Designing a minibinder against the ethanolamine ammonia-lyase small subunit

The target is the small subunit of bacterial ethanolamine ammonia-lyase.

Target sequence: MSAINDDAAGPLLPSDPGDRSVVARDPWQSLRQYTAARIALGRSGSSLPTREVLDFGLAHAQARDAVHLPLDVAALQSQLQADGWDVIALTSRAADRAAYLARPDWGRRLHDDALPLLDAARSATAPRIDADDVAFDVAFVVSDGLSSTAVQCHAAPLLQALRPLMADLRIAPIVIATQARVALSDEVGQRLQARIAVSLIGERPGLSSPDSLGAYLTYAPRVGNTDEVRNCISNIRPQGLVLTQAAQQIAALLRAALQAQRSGVALRFDPSTIAAIRSDS

Starting binder sequence: SEEEEYEEFFSELIELLIELIDLAESGASEEEIKEKLKEVLSLVYNYFEERGDEYELNIYLIAIHIHLGQYPPFQNLPYESFMDFYDRYVKNQ

Modelled complex:
Amino acid sequence: MSAINDDAAGPLLPSDPGDRSVVARDPWQSLRQYTAARIALGRSGSSLPTREVLDFGLAHAQARDAVHLPLDVAALQSQLQADGWDVIALTSRAADRAAYLARPDWGRRLHDDALPLLDAARSATAPRIDADDVAFDVAFVVSDGLSSTAVQCHAAPLLQALRPLMADLRIAPIVIATQARVALSDEVGQRLQARIAVSLIGERPGLSSPDSLGAYLTYAPRVGNTDEVRNCISNIRPQGLVLTQAAQQIAALLRAALQAQRSGVALRFDPSTIAAIRSDS
Amino acid sequence: SEEEEYEEFFSELIELLIELIDLAESGASEEEIKEKLKEVLSLVYNYFEERGDEYELNIYLIAIHIHLGQYPPFQNLPYESFMDFYDRYVKNQ
Repeated sequence: MSAINDDAAGPLLPSDPGDRSVVARDPWQSLRQYTAARIALGRSGSSLPTREVLDFGLAHAQARDAVHLPLDVAALQSQLQADGWDVIALTSRAADRAAYLARPDWGRRLHDDALPLLDAARSATAPRIDADDVAFDVAFVVSDGLSSTAVQCHAAPLLQALRPLMADLRIAPIVIATQARVALSDEVGQRLQARIAVSLIGERPGLSSPDSLGAYLTYAPRVGNTDEVRNCISNIRPQGLVLTQAAQQIAALLRAALQAQRSGVALRFDPSTIAAIRSDS
Repeated sequence: SEEEEYEEFFSELIELLIELIDLAESGASEEEIKEKLKEVLSLVYNYFEERGDEYELNIYLIAIHIHLGQYPPFQNLPYESFMDFYDRYVKNQ
């Protein structure tokens, strides 16, 4: 693995600006695009412009308002069930939105009441657990995060677009997790004995993208994983990365991670992963 | 006064945000941009941590993420990656 550390080298995957799949591999990729394209110019006369003060004030007001808009779990669960998914609704250790904001560590772990639900789902598939002690290939965790609107509007249609692309995979019951951060999906995936966890989570309650959904993929999910072992596809919404394209990219990333048996920074150094991603775009 | 301290904090925050955005849009290196982001987040952390205001600290972190997301260099920066950066390089320093 020493070669993986030598540059966190941006994906050798398409340097083509039009290839959206590259966005999912490195959460900082947009910065690389801009840093490579421009030479820094000196600023002089920077006063505190009224526009920046007002724009930030609006962002602050939006942060305060949007973090308190709850996810309608019953409606989402009903929609997913009508679409033919088995669904588990559960919570993190954060009891409410205030705790979610103040204690990120509580939003990263399951409430104890969730454990029997996941155990029952795993036990129901016991005859199908393979030689690697894996009950499912993929577990999806749908979470409110920063934007319940994004999840409320886009999670079900995205999962429907994904479904035909995963026809050969064992998919766990869809988990709806409230007051949840991305890392909670590691505990879910670990408990379900899934090869991959995919967190579908609300990202930004902003003016330009209040409905933005993020997809975070982790191979071999387990408590203690950090962002470096995840791949991300962000800006999923009708005015950003549209749902059908997002489904194609998530499916391609799933297959690359399964084949390489890894995710995150380790995935982008695997030559077979690079080839697979290019063939799927 | 408390009001004066807040006004100084807020003025510095806006100046640092403008500098960060200008660096990112002008093609500065990823390392330079991340160092400026660390300055922004450290200012916010220090101000609210000294006052014991965990709730407002987290509201400001979210607000910064929303604000930056309006600018192309940051529009695809996931919140969890932003928070991981904050946790690693600001909160846990």

All structures and outcomes here come from computation, not from laboratory measurement.

(1) What does L13D+I66V+E80I do to the starting binder, the first parent? It is predicted to diminish binding greatly. In the parent, L13 on helix 1 touches target F56, I66 on helix 3 nestles among target A59, Q62, A63 and P205, and E80 on helix 4 meets target V182 and Y216. The variant cannot be placed reliably, so its contacts are unknown. A charge beside an aromatic ring and a shorter side chain at 66 are plausible costs, but no mutation can be singled out.

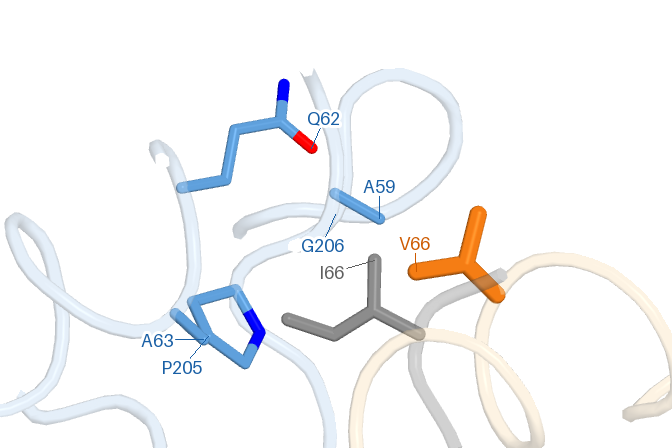
I66V is overlaid on the parent's pose near target A59, Q62, A63 and P205, with the old side chain gray, the new one orange and target residues blue. Here and below, any dashes link polar atoms that lie close in one sampled model; the text goes by what most predictions agree on, which may be fewer bonds.

(2) How does E15L, on helix 1, fare? It scores below the parent. The glutamate only grazes target L48, and leucine might seem a better partner for it, but the variant yields no trustworthy model of the complex. The contacts leave this loss unexplained.

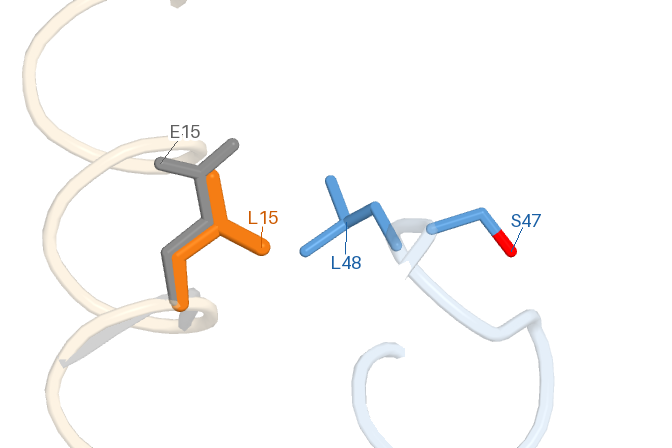
E15L is overlaid on the parent's pose beside target S47 and L48.

(3) What follows from I62T, on helix 3? Predicted binding is essentially unchanged, and the parent stays. The binder moves, but threonine touches target A63 and L146 just as isoleucine does. Both side chains branch at the beta carbon, which may let the smaller, more polar one stand in.

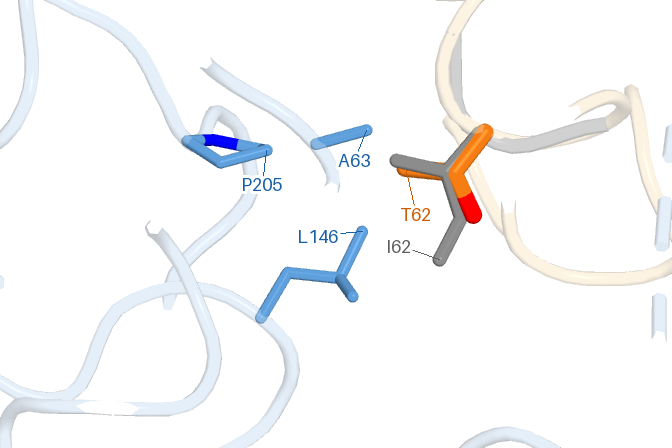
I62T appears near target A63, L146 and P205, with the parent overlaid on the new pose.

(4) What is the effect of D53N+S81R, in a loop and on helix 4? The pair is predicted to boost binding, and this variant becomes the parent. Binder position 53 has no persistent partner before or after. At 81, serine's hydrogen bond to target D227 gives way to a salt bridge, and in the altered pose arginine also reaches target G10, hydrogen bonding to its backbone. The long, positive side chain is the likelier contributor, though the two mutations come together.

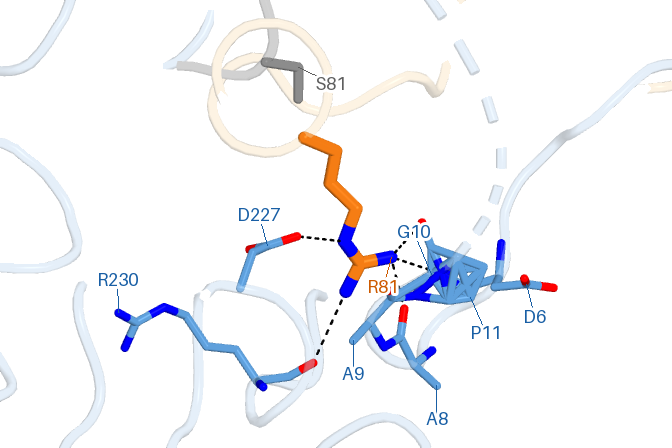
S81R is shown with target residues including G10, D227 and R230.

(5) What happens with R81L alone? Predicted binding is reduced. The binder repositions, the link to target G10 disappears, and leucine merely brushes target D227. Because leucine offers bulk without charge or hydrogen bond donors, this suggests that arginine's charged tip is what suits the site.

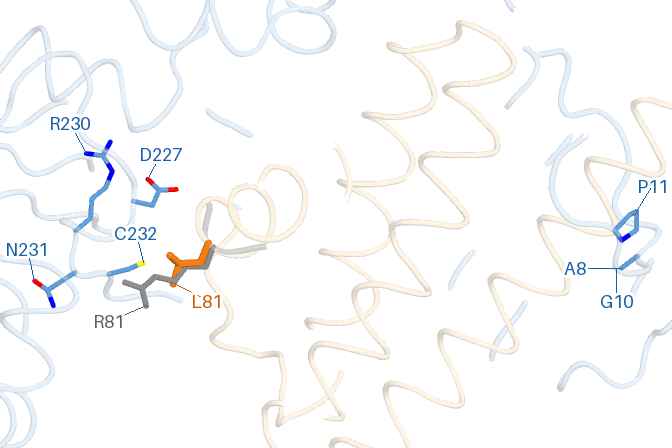
R81L is shown with target residues including G10, D227 and R230.

(6) How does L37W+I64D+E80F, spanning helices 2 to 4, compare? It scores far below the parent. Beforehand, binder L37 has no regular target contact, I64 rests against target F56, and E80 lies against target V182 and Y216. No dependable pose emerges afterward. As in the first variant, an aspartate replaces a hydrophobic neighbor of target F56 while E80 turns nonpolar, so either change could be responsible, as could the bulky tryptophan.

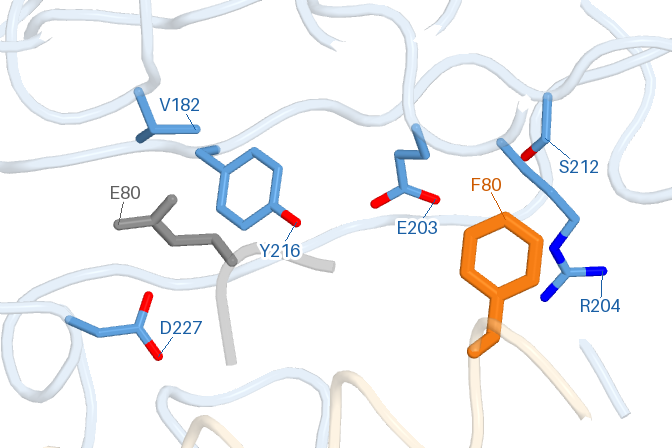
E80F is overlaid on the parent's pose among target residues including V182, E203 and Y216.

(7) What comes of E15A+L17D+E30Y, on helices 1 and 2? The combination is predicted to impair binding. Alanine at 15 gives up a contact with target L48. Position 17 loses its contact with target F56 and puts a negative charge near target E52, where repulsion is likely. Tyrosine at 30 trades a faint contact with target L12 for packing against target I4, apparently too little to compensate.

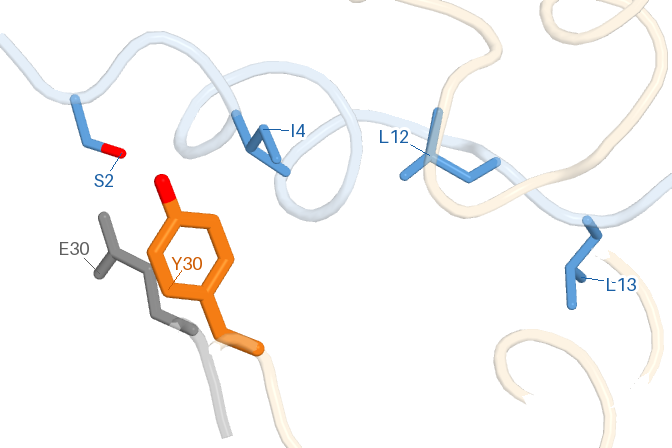
E30Y is shown with target S2, I4, L12 and L13.

(8) Where does K34E+Y55E, on helices 2 and 3, land? It scores below the parent. Binder K34 only skims target L12, whereas Y55 leans on target L101. In the resulting pose, neither glutamate holds a contact. Losing the aromatic ring probably matters more, since a carboxylate is a poor match for leucine.

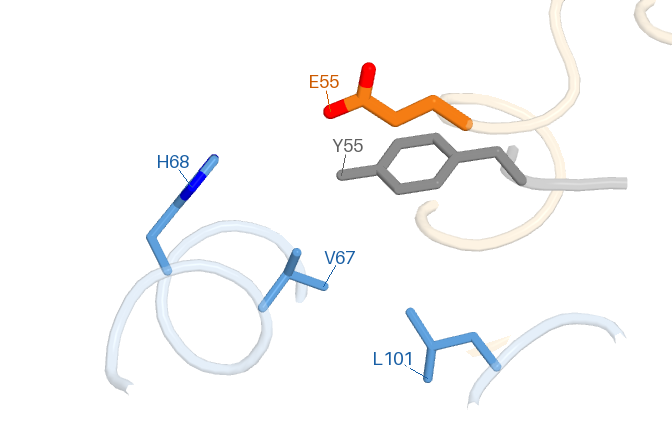
Y55E is shown with target V67, H68 and L101.

(9) What does Y6F+Y79I+D87E, on helices 1 and 4, do? Predicted binding is improved, and all three mutations carry forward. Binder position 6 loses its contact with target Y34, and E87 preserves the salt bridge to target R108. Isoleucine at 79 keeps target L146, adds target E203 and P205, and forms a main-chain hydrogen bond with the E203 backbone. As the binder resettles, its I62 gains target P205, its P78 moves from target C232 to E203, and its D84 stops packing against target D227. The smaller side chain at 79 may let the backbones approach, but its effect is not isolated.

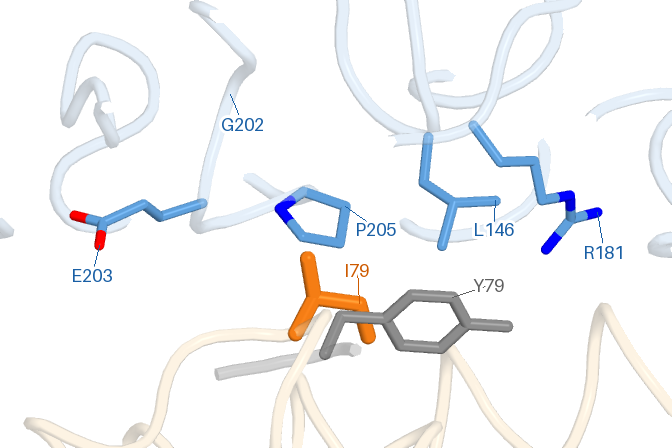
Y79I is shown with target residues including L146, E203 and P205.

(10) How does S11V+N53V, on helix 1 and in a loop, turn out? It is predicted to diminish binding sharply. Serine at 11 lightly touches target Y34 and L48, while valine sits against target I39 and L48. Position 53 loses a marginal contact with target V22. Elsewhere, binder I14 loses target V53, I62 loses target P205, and Y55 loses a hydrogen bond to target R64. A local gain in packing seems to come at the expense of the wider fit.

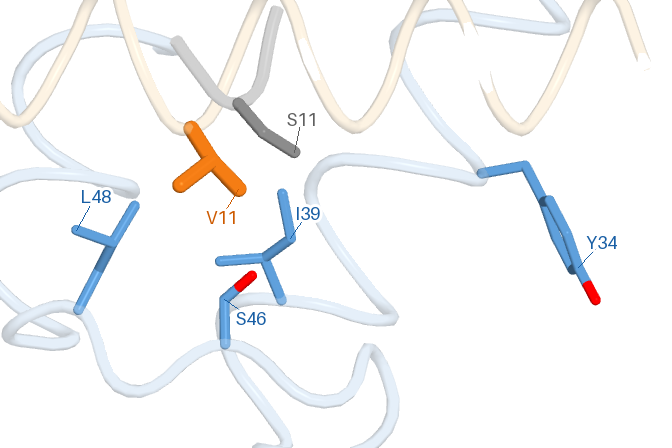
S11V is shown with target Y34, I39, S46 and L48.

(11) What results from N58Q, on helix 3? It is predicted to improve binding, making this variant the parent. Asparagine touches target L101 and hydrogen bonds to its backbone. Glutamine, one methylene longer, keeps the contact without that bond. The binder adjusts so that its H65 meets target R204 and its D84 meets target D227, which suggests that overall seating can outweigh a hydrogen bond.

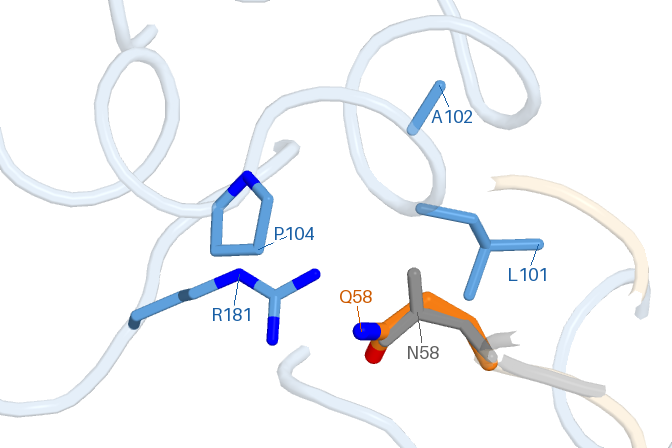
N58Q is shown with target L101, A102, P104 and R181.

(12) What about I59Y, next along helix 3? Predicted binding is greatly reduced. Isoleucine rests on target H60, whereas tyrosine reaches target R64, V67 and L101. Binder E54 loses target A102, Y55 loses its hydrogen bond to target H68, and I62 exchanges target P205 for L146. Although binder P78 regains target C232, the large ring appears to push helix 3 out of its favored position.

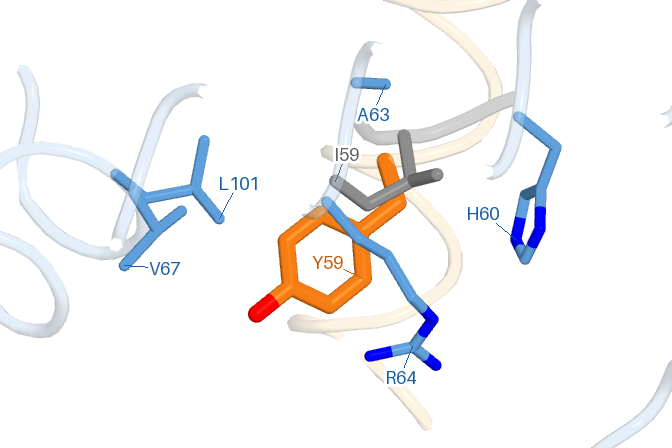
I59Y is shown with target H60, A63, R64, V67 and L101.

(13) How does F6Y+L13F+R81S, which restores two starting residues, perform? It scores far below the parent. Binder position 6 stays without a partner, and F13 still touches target F56, but S81 meets target P27 in place of arginine's salt bridge to target D227. Helix 1 is displaced: I14 and L17 leave target F56, and I18 leaves target P49. Binder E30 gains a salt bridge to target R32 but also nears the like-charged target D26. Crowding at 13 and the loss of arginine may both contribute.

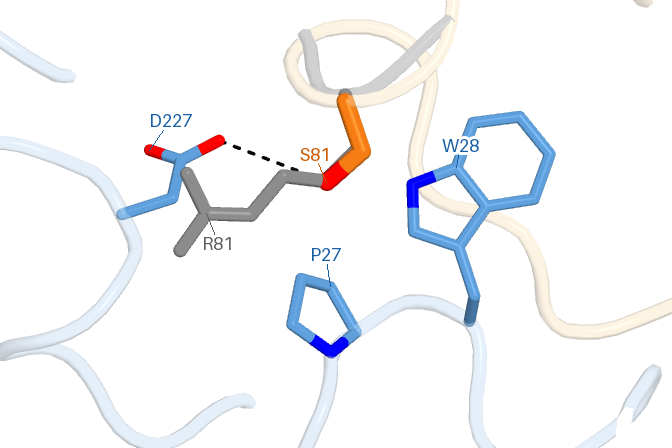
R81S appears near target P27, W28 and D227, with the parent overlaid on the new pose.

(14) What is the outcome of I64Y+D84S, on helices 3 and 4? It is predicted to impair binding. Serine stays against target D227 and removes a like-charge pairing, while tyrosine keeps the contact with target F56. Binder I62 gains target L146 and Y71 gains a hydrogen bond to target E52, yet L17 loses target F56. The larger residue at 64 may disturb the packing around that ring, though a cost from D84S cannot be excluded.

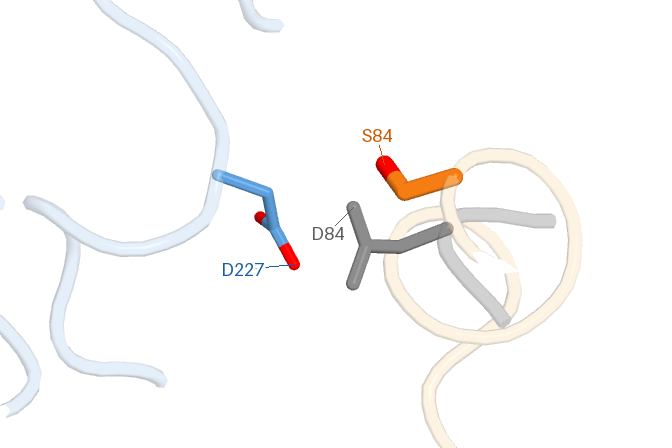
D84S is shown beside target D227.

The best design is variant 11, which carries Y6F+D53N+N58Q+Y79I+S81R+D87E. Its predicted binding is far above that of the starting binder, and its interface is modelled with confidence.

Final binder sequence: SEEEEFEEFFSELIELLIELIDLAESGASEEEIKEKLKEVLSLVYNYFEERGNEYELQIYLIAIHIHLGQYPPFQNLPIERFMDFYERYVKNQ

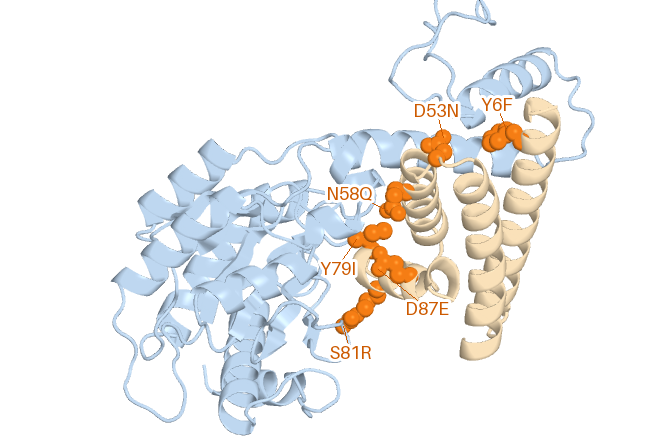
The final complex shows the target in pale blue, the binder in pale orange and the side chains that differ from the start as orange spheres.

The predictions favor a binder that surrounds target F56 with a largely hydrophobic cluster: F10, L13, I14 and L17 from helix 1, and Y60, A63, I64 and H67 from helix 3. Along helix 3, they favor tyrosine at 55 and glutamine at 58 against target L101, and isoleucine at 59 against target H60. Binder I66 is retained near target P205, while position 62 tolerates threonine. On helix 4, the favored combination has isoleucine at 79 beside target L146, E203 and P205, glutamate at 80 against target V182 and Y216, arginine at 81 for target D227, and an acid at 87 for target R108.

The predictions disfavor tyrosine at binder position 59 and leucine at 15 or 81. Less directly, since the evidence comes from combined mutations, they argue against acids or larger rings in the cluster around target F56, glutamate at 55, nonpolar replacements at 80, and the pair of valines at 11 and 53.